Target, 2-hydroxychromene-2-carboxylate isomerase from Hyphomicrobiales: MTKPIEFWFDFSSGYAFFAAARIEALAKRVERQVLWRPYMLGTAYQVTGARGLSSTPLKRDYARRDWARLARAEGLEFHLPKNHPLIALAATRAFYWIESQDAAAAPRFAQRVFAEYYGNGLDTSDIVAVSSLAPEFNATPEALVQGAQSPEIKAHTKSLAEGAIARGVFGSPFFFADDEPFWGWDRMGMMEDWLKKGGW

Starting minibinder: MLTPEQALRQVFERLHDQPGAADDLDRFAEDVKRIREKFDEAIDKGVDPEELIRIIREAAEGEDAIAALDPLLDEALEALR

Predicted structure:
Amino acid sequence: MTKPIEFWFDFSSGYAFFAAARIEALAKRVERQVLWRPYMLGTAYQVTGARGLSSTPLKRDYARRDWARLARAEGLEFHLPKNHPLIALAATRAFYWIESQDAAAAPRFAQRVFAEYYGNGLDTSDIVAVSSLAPEFNATPEALVQGAQSPEIKAHTKSLAEGAIARGVFGSPFFFADDEPFWGWDRMGMMEDWLKKGGW
Amino acid sequence: MLTPEQALRQVFERLHDQPGAADDLDRFAEDVKRIREKFDEAIDKGVDPEELIRIIREAAEGEDAIAALDPLLDEALEALR
Repeated sequence: MTKPIEFWFDFSSGYAFFAAARIEALAKRVERQVLWRPYMLGTAYQVTGARGLSSTPLKRDYARRDWARLARAEGLEFHLPKNHPLIALAATRAFYWIESQDAAAAPRFAQRVFAEYYGNGLDTSDIVAVSSLAPEFNATPEALVQGAQSPEIKAHTKSLAEGAIARGVFGSPFFFADDEPFWGWDRMGMMEDWLKKGGW
Repeated sequence: MLTPEQALRQVFERLHDQPGAADDLDRFAEDVKRIREKFDEAIDKGVDPEELIRIIREAAEGEDAIAALDPLLDEALEALR
């Protein structure tokens, strides 16, 4: 059994949106599965002392320009929400509840959250807003709201994030491929080559 | 030169970076959401900057949100001078 590619990301990461659009096709080319792992990037910043791109002078303008040109190059709809970035805790917990109900559906749920946030301004911080996606996943909005807020899902979500940071995850997108870390959308090509060649 | 509205919106971007320091992540996320809601309501009503800052500070209820918000608001006020 080959190890899945781990894809660690924050829903509020612009580069993670573009990574999400590519990762399944990349994984298929190298015959790997993808383990989707949303987490709150801010938890890593407490360890690193870093600031988000949106809150960093000069870099916020560059990132917005770069995301716009990536969207054009990839032919993707990308509309940065007015209140970007949101604390996407509700969407993150909803993901893990969906995964607990049907693990095979979880990647599609994450893709729908990305599409709605960057396409339609879905409030990823609001569990009721996020629950509008539940019918697409054979669940009621009410079940998703209750499940995502359960002590079990809260603890699971927290434990995964803490474990990732302890393993050195510090950014978004951040990948492990055969335990080799790759940080950033712009490292996805190198990660693919790494997997094809068996490292170097 | 930032407008008062722009300066205060940057505070919210900085708060997004803070959740790792929070003892109560649910309370922190709730506080940040409430602060943004109060800010948007006040902007829609045309509240002046001094009153806006007061409204934002009063919306923070949790210790973690207050601790994160106060220094960021102080920085924003300095930037507006």

All structures and outcomes below were computed, and none was tested experimentally.

## Variant 1: Q10R+K33R+I43L

In the starting binder, K33 on helix 2 formed salt bridges with the target's D123 and D126, while Q10 on helix 1 and I43 on helix 2 had no lasting contacts. Together, the substitutions were predicted to improve binding and were carried forward.

R33 lay against target S125 and D126 without those bridges, R10 met target R60 despite their shared charge, and L43 stayed off the interface. Added surface contact from the arginines may have helped, but no substitution was tested alone.

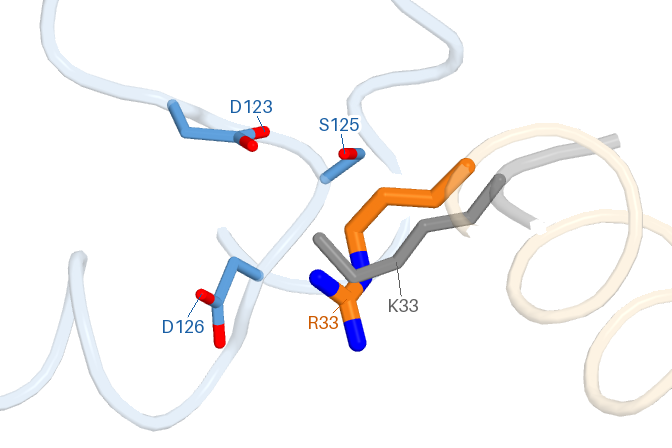
K33R beside target D123, S125 and D126, with the old side chain gray, the new one orange and the target's residues blue. Throughout, dashed lines are the polar contacts of just the one model drawn; the text follows the consensus of the predictions, so the two can differ.

## Variant 2: L15D+D17T+A29L

On helix 1, L15 grazed target I87, while D17 rested against target Y45 and R51 and hydrogen-bonded to S55 and the backbone of G52. A29 on helix 2 touched target L89. This variant greatly underperformed the best design so far in silico and was dropped.

It could not be placed reliably on the target, so its contacts were unknown. Losing D17's hydrogen bonds was a plausible cause, as were a new charge near target I87 and crowding at binder position 29.

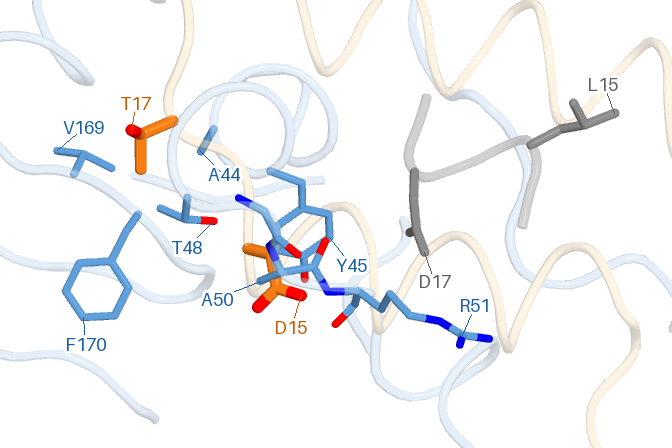
D17T and L15D laid onto the earlier design's pose, with target residues including Y45, R51 and F170.

## Variant 3: E63D

E63, on binder helix 4, made no consistent contact with the target. Shortening it to aspartate was computed to be about neutral, and E63 was retained. D63 was likewise disengaged and kept the same charge, which probably explained the indifference.

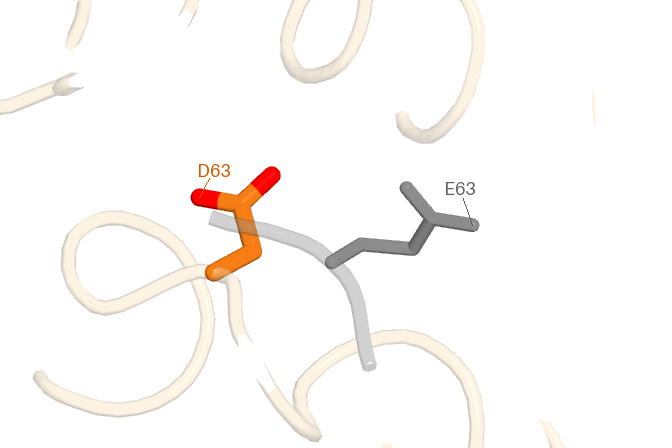
E63D, with the old binder laid onto the new pose and no target residue near enough to draw.

## Variant 4: A29V

The binder's A29 offered only a methyl group to target L89. Valine was predicted to boost binding and became part of the best design so far.

V29 reached both I87 and L89 of the target, suggesting that its branched side chain covered this hydrophobic patch more fully. Elsewhere, binder H16 gained contact with target L86, binder P19 met target I87, and binder R33 formed a salt bridge with target D123.

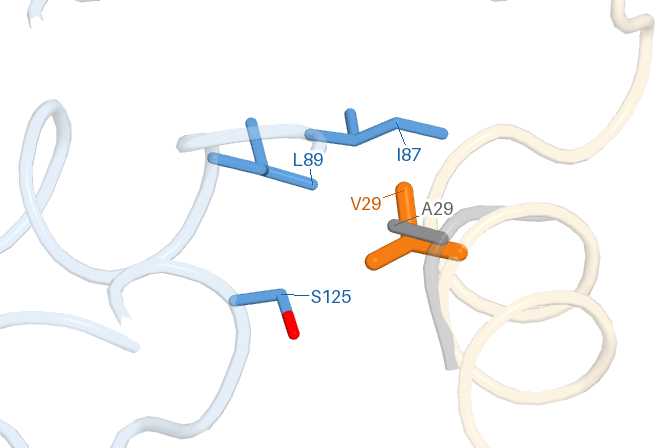
A29V with target I87, L89 and S125.

## Variant 5: P19S+F28Y

P19 on helix 1 touched target G42 and I87, and F28 on helix 2 also leaned on I87. The pair of substitutions was computed to be favorable, and both were kept.

S19 and Y28 each still contacted target I87, although S19 no longer reached G42 and binder E13 lost its salt bridge with target R64. These contacts did not explain the gain. Removing proline may have relaxed the helix, but its effect could not be separated from that of the tyrosine.

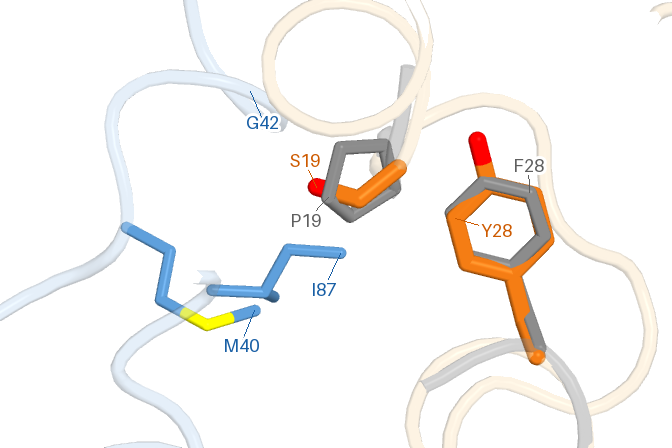
P19S+F28Y with target M40, G42 and I87.

## Variant 6: R9M+H16R

On helix 1, R9 hydrogen-bonded to target N83 and lay against the similarly charged K82, while H16 sat on the target's loop residues P85 and I87. The substitutions were expected to hurt binding and were not adopted.

M9 touched target N83 without the hydrogen bond, and R16 kept histidine's partners. Binder D40 also lost its hydrogen bond to N83, though binder R36 gained one to that residue's backbone. Disturbed bonding around N83, or a poorer fit of the long arginine, may have outweighed any relief of charge repulsion.

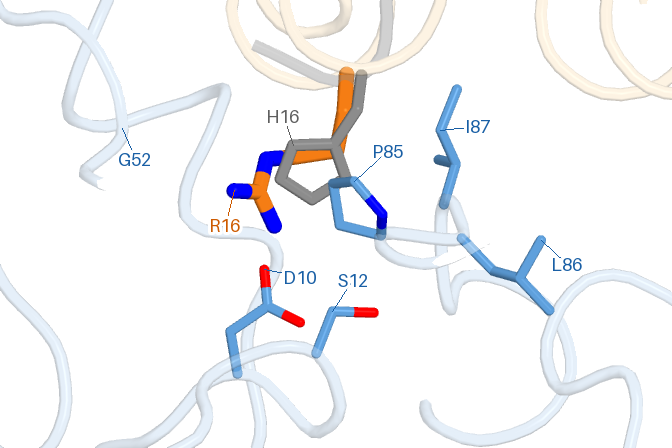
H16R with target residues including P85, L86 and I87.

## Variant 7: A21P

A21 on helix 1 only brushed target Q46. Proline was predicted to diminish binding, so alanine stayed.

P21 made fuller contact with target Q46, while binder L25 lost touch with target M40. Proline restricts the backbone and lacks an amide hydrogen, so local strain may have cost more than the added contact returned.

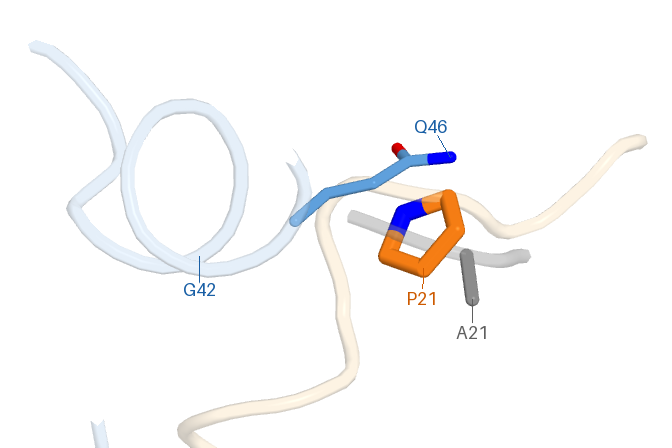
A21P with target G42 and Q46.

## Variant 8: V29A

This substitution reverted the binder valine that spanned target I87 and L89. Predicted binding was essentially unchanged, and V29 remained.

A29 only skimmed those two residues, and binder L25 again parted from target M40, so that loss alone did not appear costly. The contacts left unexplained why valine had helped earlier but mattered little here. Its value may have changed with the arrival of S19 and Y28 in the binder.

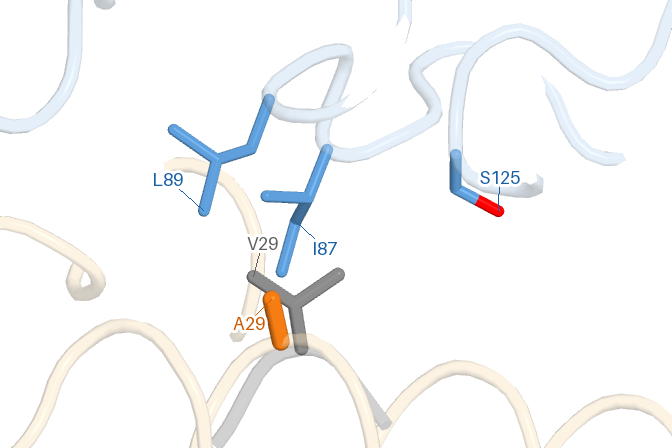
V29A with target I87, L89 and S125.

## Variant 9: R10L+G20D

On helix 1, R10 lay against the positive target R60, and G20 made glancing contact with target G42, T43 and Q46. The variant was predicted to impair binding severely and was discarded.

L10 touched target S55 and R60, and D20 met target G42 and T43, hydrogen-bonding to the latter. These apparent gains did not account for the result. Possibly the close approach to this target helix required glycine, or R10 was more useful than its charge suggested.

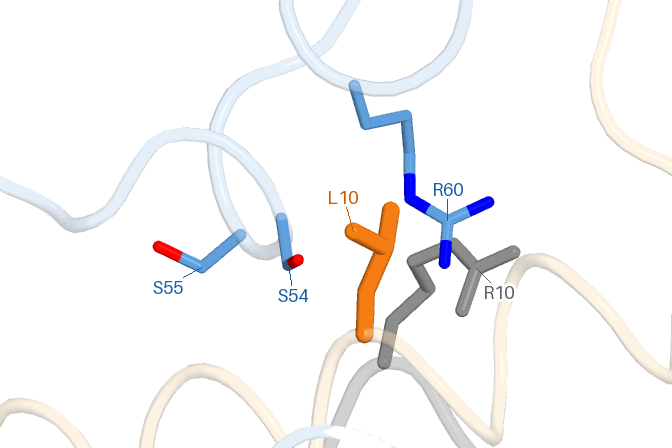
R10L with target S54, S55 and R60.

## Variant 10: G20V+R36F

Binder G20 sat at the edge of contact with target G42, T43 and Q46, while R36 on helix 2 rested on target N83 and L86. Replacing both was computed to be strongly unfavorable, and neither substitution was kept.

V20 contacted target G42 and Q46, with a backbone hydrogen bond to Q46. F36 touched target K82 and N83 but not L86, and binder R9 lost its hydrogen bond to N83. A second large setback involving G20 suggested little room for a side chain there, although both variants carried another substitution.

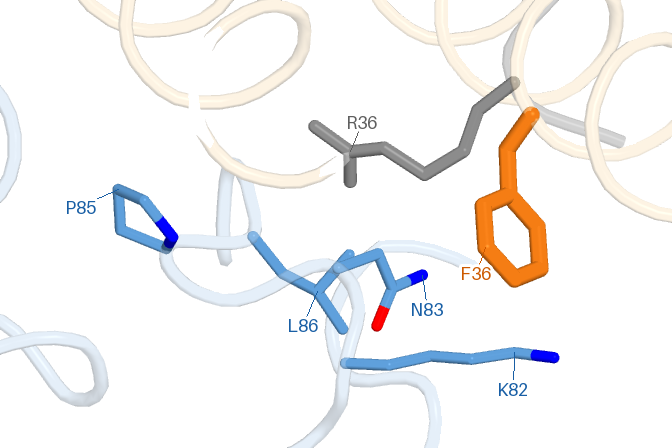
R36F with target K82, N83, P85 and L86.

## Variant 11: H16Q

Binder H16, seated on target P85 and I87, was now replaced alone. Glutamine underperformed histidine in silico and was set aside.

Q16 reached the same partners, and the only loss elsewhere was between binder L25 and target M40. The flat, rigid histidine ring probably fitted this loop better than a flexible amide side chain.

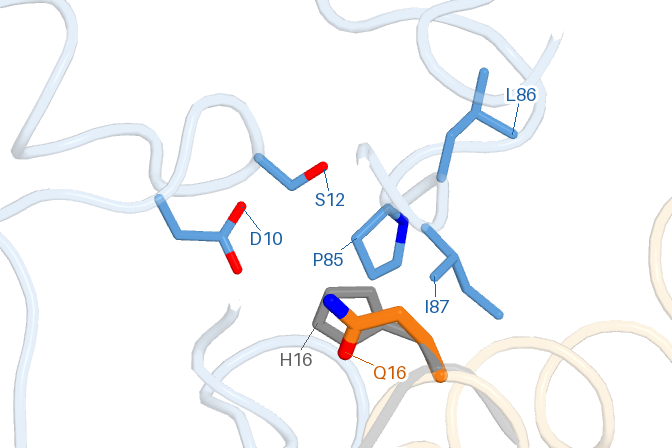
H16Q with target D10, S12, P85, L86 and I87.

## Variant 12: E13L+A21T+V29M

E13 on helix 1 formed a salt bridge with target R60 and touched S54, S55 and P85. Binder A21 grazed target Q46, and binder V29 covered target I87 and L89. The combination was expected to hurt binding greatly and was dropped.

L13 kept glutamate's other neighbors but lost the salt bridge, T21 pressed against target Q46, and M29 additionally reached target S125. Removing an acid from beside target R60 seemed the likeliest cost, though extra bulk at the other two positions could have contributed.

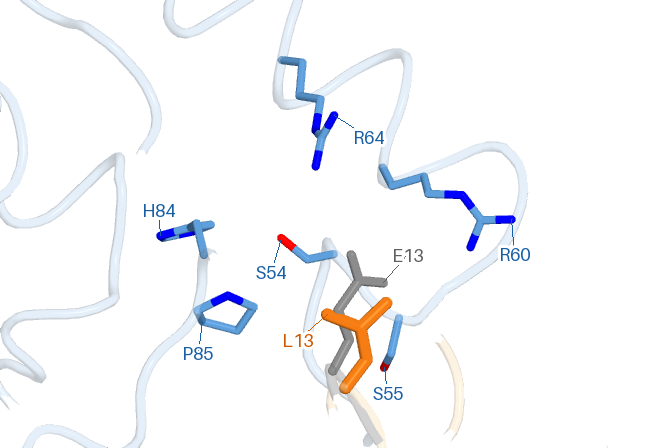
E13L with target residues including S54, S55, R60 and P85.

## Variant 13: R9L+H16E+S19P

Binder R9 engaged target K82 and N83, binder H16 sat on target P85 and I87, and binder S19 also touched I87. The substitutions were predicted to diminish binding sharply, leaving the best design so far unchanged.

L9 scarcely reached target K82, and target N83 lost its hydrogen bonds from binder positions 9 and 40. E16 contacted target P85, L86 and I87 and hydrogen-bonded to the I87 backbone, while P19 met target G42 instead of I87. The lost N83 bonds echoed variant 6, and placing a carboxylate against a hydrophobic loop may have added a penalty.

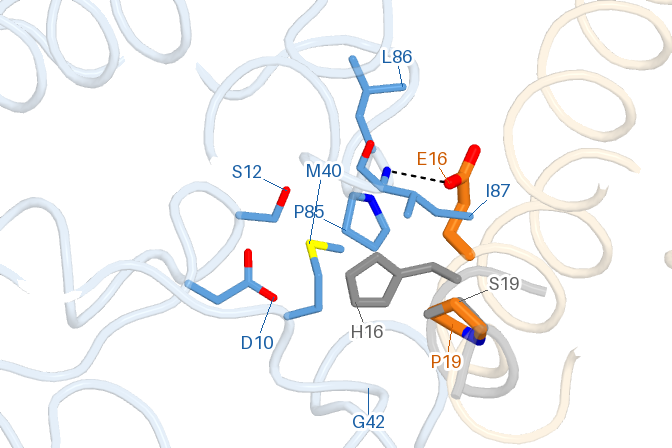
H16E and S19P with target residues including G42, P85, L86 and I87.

## Variant 14: H16N+D26Q+Y28I

Binder H16 and Y28 both lay against target I87, with H16 also on P85. D26 on helix 2 formed salt bridges with target R93 and K154. This variant was computed to be highly unfavorable and was not carried forward.

No dependable binding arrangement emerged. Neutral glutamine could not preserve the salt bridges, and two rings were removed from around target I87, so either kind of change might have been responsible.

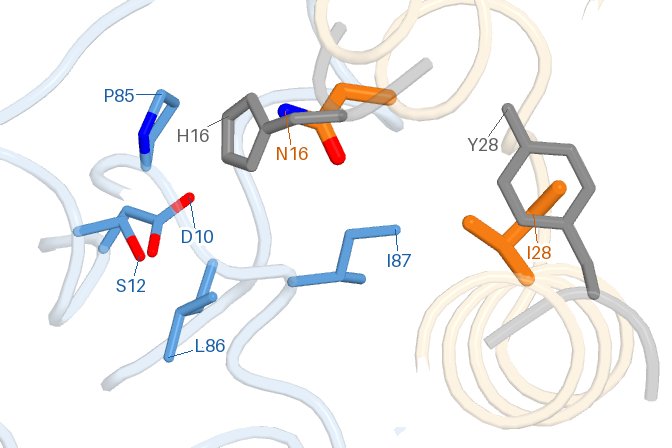
H16N and Y28I laid onto the earlier design's pose, with target D10, S12, P85, L86 and I87.

## Variant 15: V47A

V47 lay in a binder loop with no persistent target contact. Alanine there outperformed the best design so far in silico and was kept.

A47 also stayed off the target, but binder D40 gained a salt bridge with target K82. The smaller loop residue may have let helix 2 settle differently, an indirect effect that the contacts could not establish.

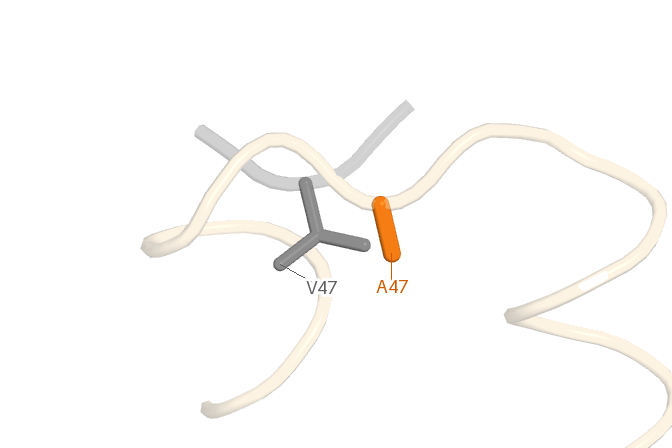
V47A, with no target residue near enough to draw.

## The resulting design and the target's preferences

Variant 15 was the best overall, carrying Q10R+P19S+F28Y+A29V+K33R+I43L+V47A. It was predicted to bind far better than the starting design, with a confidently modelled interface.

Final sequence: MLTPEQALRRVFERLHDQSGAADDLDRYVEDVRRIREKFDEALDKGADPEELIRIIREAAEGEDAIAALDPLLDEALEALR

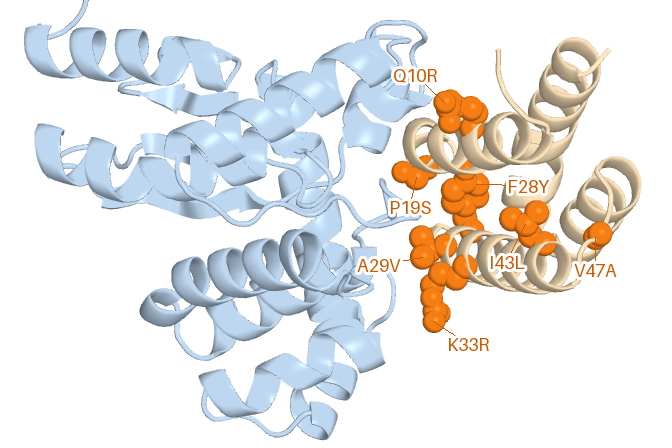
The final complex, with the target pale blue, the binder pale orange and side chains that differ from the start as orange spheres.

The predictions favored covering the target's hydrophobic P85, I87 and L89 with binder H16, L25, Y28, V29 and V32, with S19 alongside. Histidine at 16 had the clearest support: every variant replacing it fared worse, including H16Q alone. Position 29 accepted valine or, later, alanine, whereas larger residues appeared only in unfavorable combinations.

Around that patch, the favored designs placed binder acids against target bases: E13 with R60, D26 with R93 and K154, and D40 with K82. Binder R33 paired with target D126, binder D17 hydrogen-bonded to target G52 and S55, and binder R9, R36 and D40 engaged target N83. Support for these roles came from modelled contacts and combined substitutions, so their individual weights remained uncertain.

The predictions argued against proline at binder position 21 and, less directly, against a side chain at 20, hydrophobic replacements for the interface arginines, and neutralizing E13, D17 or D26. They tolerated like-charge neighbors, did not consistently reward extra contacts, and favored alanine over valine at position 47, outside the interface.